Minibinder mutants against a Bacteroidota phage tail protein

Target, a phage tail protein from Bacteroidota: MSFLAKLELDGNMYNILECKYNFTQSIDNTGKPQGMPQGGEIFIRIESTGNPDFLDWMLDHNKSKDGRIIFYRRDAMSKLQELQFEKGYCIFFEEHFTSESKEPLQISIRIVAKNFDVNGVSHDKKWR

Starting design, a 63-residue minibinder: PSVKERFRELIAELKKLLEPDDYVIVGLYFDDDGRLMPSLEPSSTVPPETVRRMREIIDEKFN

The predicted pose of the binder on its target:
Amino acid sequence: MSFLAKLELDGNMYNILECKYNFTQSIDNTGKPQGMPQGGEIFIRIESTGNPDFLDWMLDHNKSKDGRIIFYRRDAMSKLQELQFEKGYCIFFEEHFTSESKEPLQISIRIVAKNFDVNGVSHDKKWR
Amino acid sequence: PSVKERFRELIAELKKLLEPDDYVIVGLYFDDDGRLMPSLEPSSTVPPETVRRMREIIDEKFN
Repeated sequence: MSFLAKLELDGNMYNILECKYNFTQSIDNTGKPQGMPQGGEIFIRIESTGNPDFLDWMLDHNKSKDGRIIFYRRDAMSKLQELQFEKGYCIFFEEHFTSESKEPLQISIRIVAKNFDVNGVSHDKKWR
Repeated sequence: PSVKERFRELIAELKKLLEPDDYVIVGLYFDDDGRLMPSLEPSSTVPPETVRRMREIIDEKFN
């Protein structure tokens, strides 16, 4: 549900309509993960509001940003999960528009970063 | 003109080719060699001749 997730970037919050991410993680010969997830790519499609200049971010290959994607429970007041990234670079930028729109309806970006930190919702399943 | 100006001009020209029920997704990305590449994804409602015209405009702005 897109209204249940937000991108926080440069002190701004954006409604995420679609988010896909992948990470590279080494595994041992038994199929178990080894260590933390490494570099990866995040695709984010957002509503176009307040029009941050994501194109400038994409075009400046030396510009990195820190940010996070926050997934909320249905009430939108409590966090379910958080994905944080550091030194993210924007390598892809798209605008979705129609003949009648003066501004894009949606903006999509892809971010690559060396380090991603995923905070999941934890349950204490202590068994008696 | 700057890449940003060319992209804005590209969007303005592409909008002239769209009918009310059409949409287009237009973007820029860096390929594996670091080259700046345009991308175009028109809705299926856009006729093939119009898609060819859209690609010609992209080439004029970015090649």

The site centres on a target strand running from I91 to T98, together with the loop that follows it and a helix carrying L55, D56, M58 and L59. The binder's first strand pairs with the target strand through backbone hydrogen bonds, while its first helix lies against both the target's strand and its helix.

All structures and binding changes described here are computed predictions, not measurements. Each mutant is made from, and compared with, the best design so far, called the working design. Mutations are always in the binder.

Against the working design, D22M is computed to be negative for binding. D22 sits in the loop before the binder's first strand and only grazes target T98 and S99. With methionine there, the binder cannot be placed reliably. So little contact hardly explains the loss, though the loop may prefer a short polar residue. D22 stays.

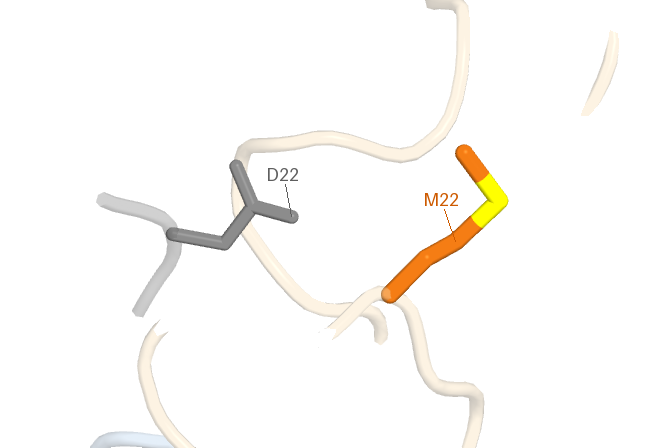
D22M overlaid on the working design's pose, with the old side chain gray and the new one orange; target residues, blue in the close-ups, are too distant to appear here. Each close-up shows one of several predicted models, with close polar atoms joined by dashes; a bond that most other predictions lack is treated as absent in the text.

In the L28A mutant, predicted recognition of the target is far poorer. L28, on the binder's first strand, rests against target M58 and makes a backbone hydrogen bond with target F93. The mutant has no dependable bound arrangement. Alanine probably leaves a gap where leucine supplies hydrophobic packing beside the paired strands, and the mutation is dropped.

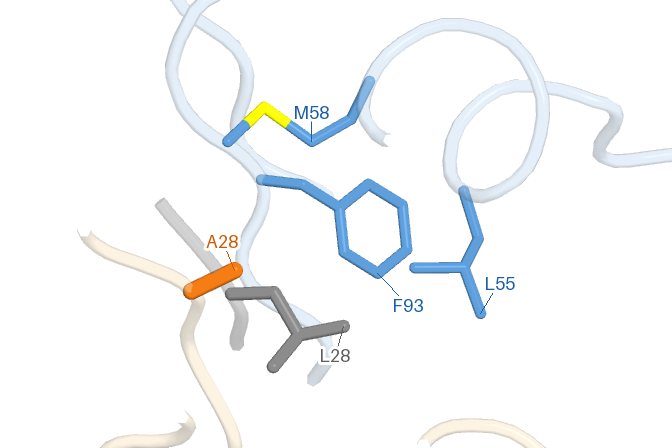
L28A with target L55, M58 and F93.

F30L: no appreciable change in predicted binding. F30, further along the same binder strand, contacts target M58 and hydrogen bonds to the backbone of target I91. Leucine keeps both interactions and also reaches target H61, which suggests that a hydrophobic side chain need not be aromatic to serve here. The working design keeps F30.

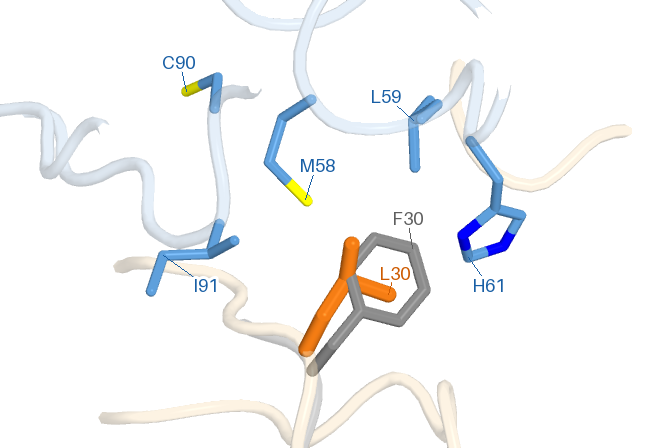
F30L with target M58, L59, H61, C90 and I91.

In our computational screen, P20T is predicted to weaken binding greatly. Binder P20 is a loop residue that just brushes target S99 and E100, and the mutant's placement is uncertain. Proline restricts the backbone, so its value may lie in shaping the loop more than in touching the target. P20 is retained.

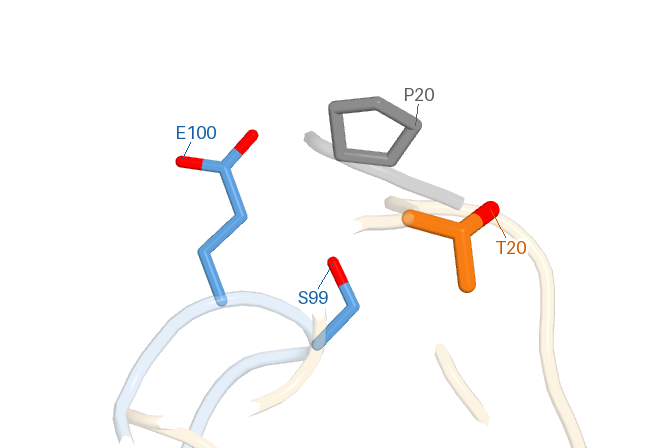
P20T overlaid on the working design's pose, with target S99 and E100.

Compared with the working design, V26R is computed to be strongly negative for binding. Binder V26 pairs with the backbone of target E95 in the middle of the first strand. No convincing complex emerges with arginine. Valine is compact and favors strands, whereas a long, charged side chain is probably hard to accommodate here. V26 stays.

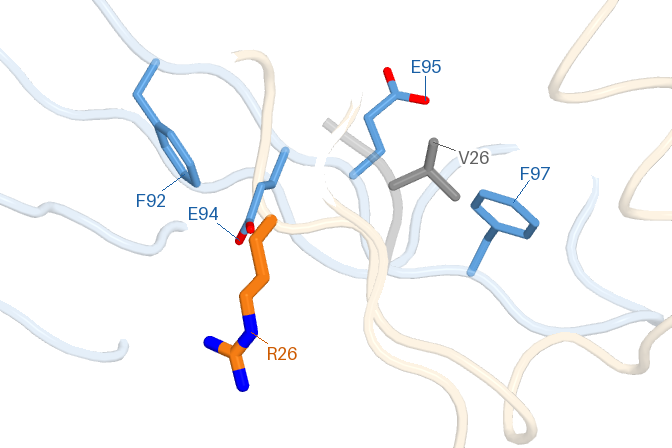
V26R overlaid on the working design's pose, with target F92, E94, E95 and F97.

In the K15R mutant, predicted recognition is essentially intact. K15, on the binder's first helix, hydrogen bonds to the backbone of target S101. Arginine keeps that bond, adds one to the backbone of target K102, and lies against target F97 and K102. The extra contacts bring no clear benefit, and K15 remains.

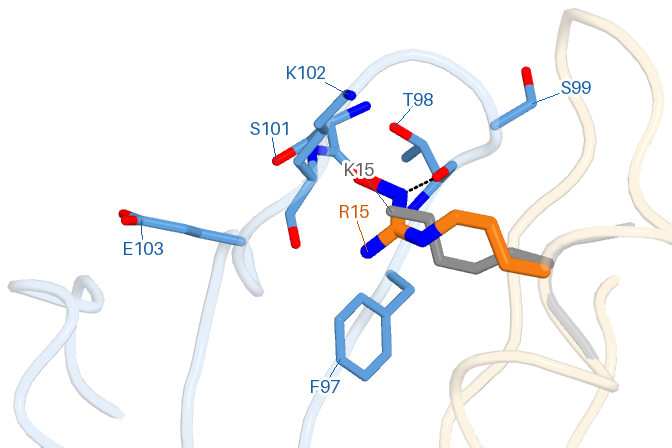
K15R with target F97, T98, S99, S101, K102 and E103.

Y29W: a worse binder, by prediction. Y29, on the binder's first strand, leans on target F92, while the tryptophan mutant finds no well-defined position on the target. Both residues are aromatic, so the larger ring system or the missing hydroxyl may be responsible. The mutation is set aside.

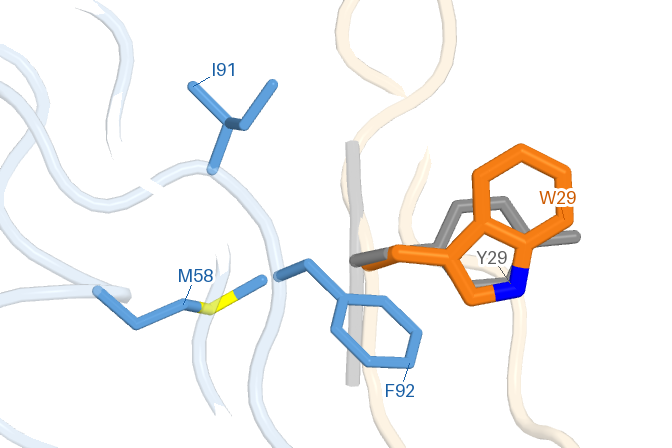
Y29W with target M58, I91 and F92.

Our screen predicts that G27V weakens binding sharply. Binder G27 lies within the paired strand, in marginal contact with target F93 and E94. With valine, the modelled complex is unreliable. A branched side chain may crowd a spot where glycine lets the chains approach closely. G27 is kept.

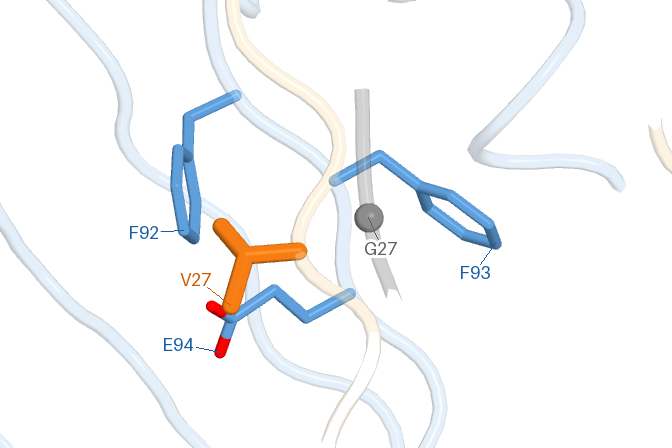
G27V overlaid on the working design's pose, with target F92, F93 and E94.

Relative to the working design, S39T is computed to be positive for binding. On the binder's second strand, serine and threonine alike only skim target F92 and E94, so the contacts do not explain the gain. Threonine's greater preference for strands may steady the binder's sheet. S39T joins the working design.

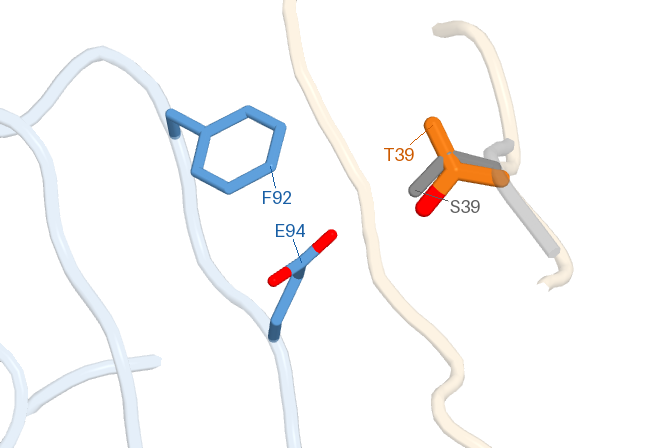
S39T with target F92 and E94.

In the F30E mutant, modelled recognition of the target is poorer. In the current working design, binder F30 rests against target M58, L59 and H61. Glutamate touches and hydrogen bonds to H61 but loses M58 and L59. Since leucine is tolerated, the likely cost is the loss of hydrophobic contact with the target helix. F30 stays.

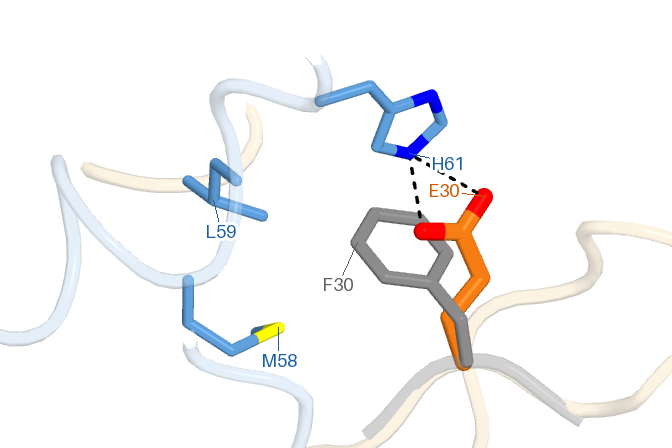
F30E with target M58, L59 and H61.

V24A: a far better binder, by prediction. Early in the binder's first strand, both valine and alanine touch target F97 and hydrogen bond to its backbone. Nearby, binder Y23 loses its contact with target H96. These contacts do not account for the gain, although a smaller side chain may let the strand settle more comfortably against F97. V24A is carried forward.

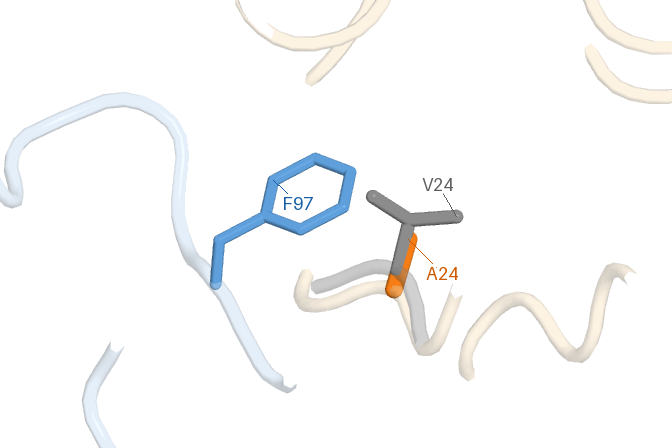
V24A with target F97.

In our screen, L18M is predicted to leave binding about the same. Leucine and methionine at this binder loop position both cover target F97, T98 and S99, and in the mutant the backbone of binder E19 gains a hydrogen bond to target S99. These similarly sized hydrophobic residues appear interchangeable here. L18 is retained.

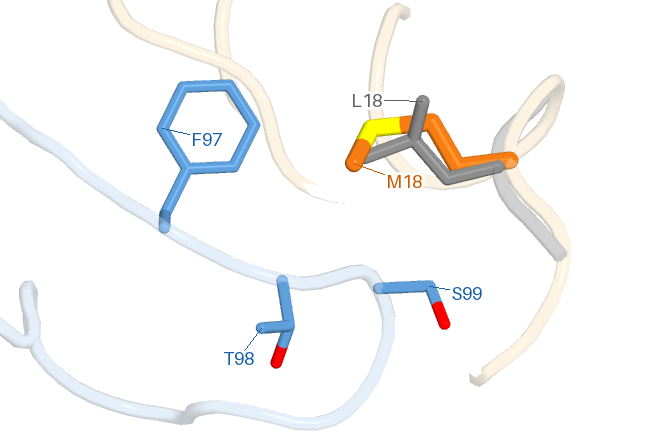
L18M with target F97, T98 and S99.

Against the working design, I25R is computed to be positive for binding. I25, on the binder's first strand, lies across target E94 and H96. Arginine preserves that packing and adds a hydrogen bond to H96, though it comes near the like charge of target R45. Elsewhere, binder Y23 regains target H96, and binder K4 loses a salt bridge with target D53. A long polar side chain plausibly suits this polar patch well enough to offset the costs. I25R enters the working design.

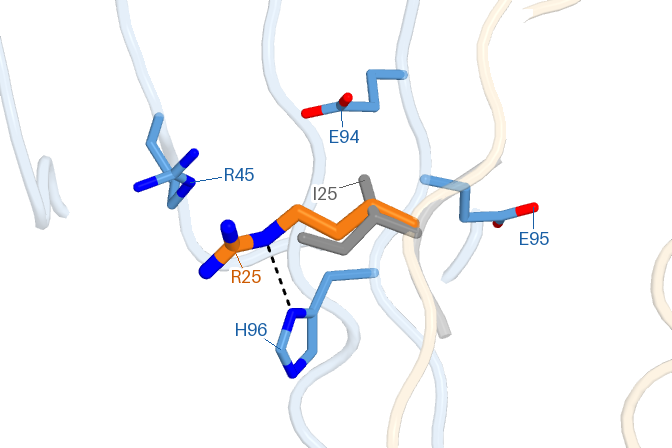
I25R with target R45, E94, E95 and H96.

In the D22N mutant, predicted recognition is about unchanged. Like aspartate, asparagine in this binder loop makes only glancing contact with target T98 and S99. Taken with D22M, this suggests that a small polar side chain matters more than the negative charge. D22 stays.

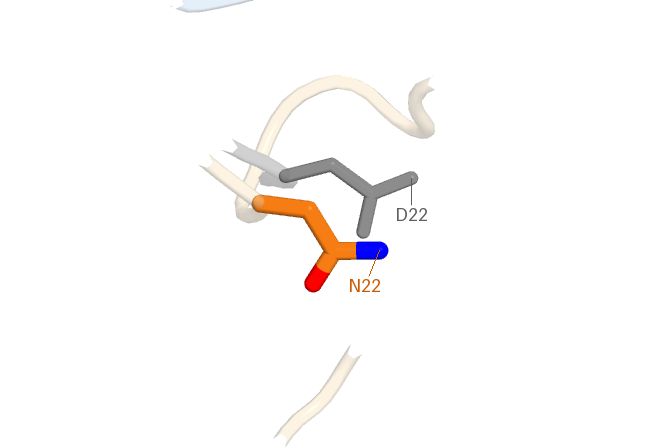
D22N, with no target residue near enough to be drawn.

L28Y: an expected loss of binding. On the binder's first strand, tyrosine keeps leucine's contact with target M58 and its backbone bond with target F93, while binder L36 gains contact with target L59. The contacts leave the loss unexplained. As alanine also fares poorly, the space probably suits a medium-sized nonpolar residue. L28 is kept.

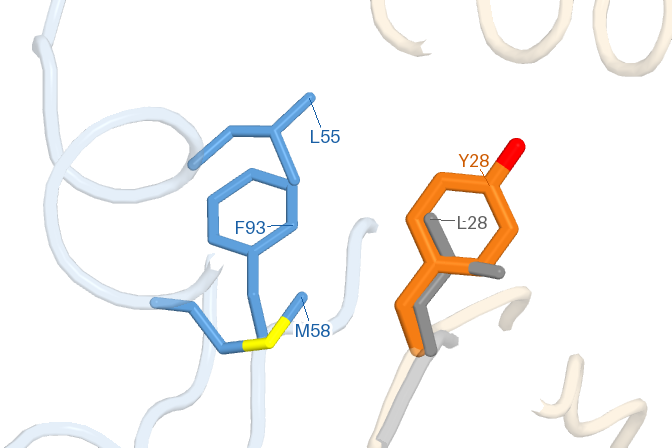
L28Y with target L55, M58 and F93.

In our screen, K15R on the updated working design is predicted to leave binding much as it is. Here K15, on the binder's first helix, rests against target F97. Arginine keeps that contact, reaches target S99 and S101, and hydrogen bonds to the backbone of target T98. In both backgrounds, either long basic side chain seems adequate. K15 remains.

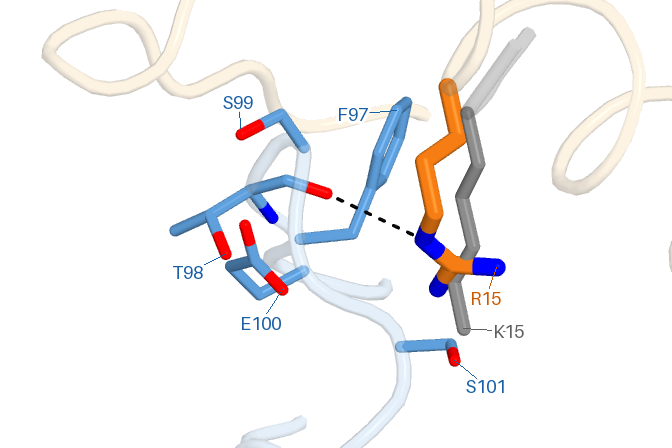
K15R with target F97, T98, S99, E100 and S101.

The best design overall carries V24A, I25R and S39T. It is predicted to bind far better than the starting design, and its interface is modelled with confidence.

Final design: PSVKERFRELIAELKKLLEPDDYARVGLYFDDDGRLMPTLEPSSTVPPETVRRMREIIDEKFN

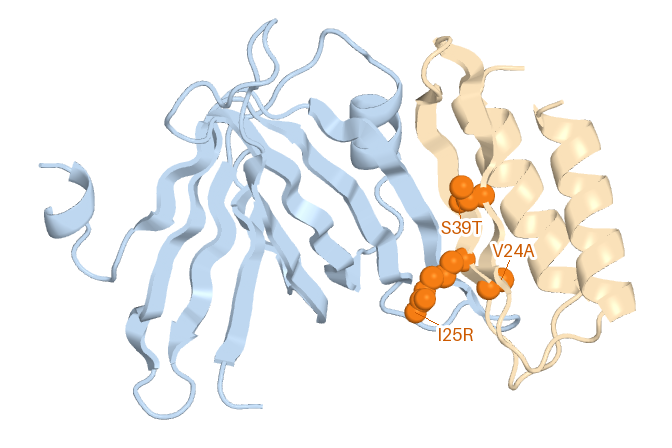
The whole final complex, with the target pale blue, the binder pale orange and the side chains changed by V24A, I25R and S39T as orange spheres.

For this target, the predictions favor a binder strand whose backbone pairs with target F97, E95 and F93 through binder positions 24, 26 and 28. Along that binder strand, they prefer alanine to valine at 24, arginine at 25 over target E94 and H96, compact valine at 26 and glycine at 27. They also favor leucine at 28 against target M58, tyrosine at 29 against target F92, and a hydrophobic phenylalanine or leucine at 30 beside the target helix. On the binder's second strand, threonine is preferred to serine at 39.

Around the strand, binder I11, L14, K15 and L18 gather on target F97, with arginine tolerated at 15 and methionine at 18. Binder V3 and F7 meet the target helix, and binder K4 forms a salt bridge with target D56, though no mutant tests these three positions. In the binder loop, the predictions favor proline at 20 and a short polar residue at 22.

The predictions disfavor bulk at binder positions 24 and 27, arginine at 26, glutamate at 30, a much smaller or larger residue at 28, and tryptophan at 29. They also argue against treating the binder loop as freely changeable just because parts of it hardly touch the target.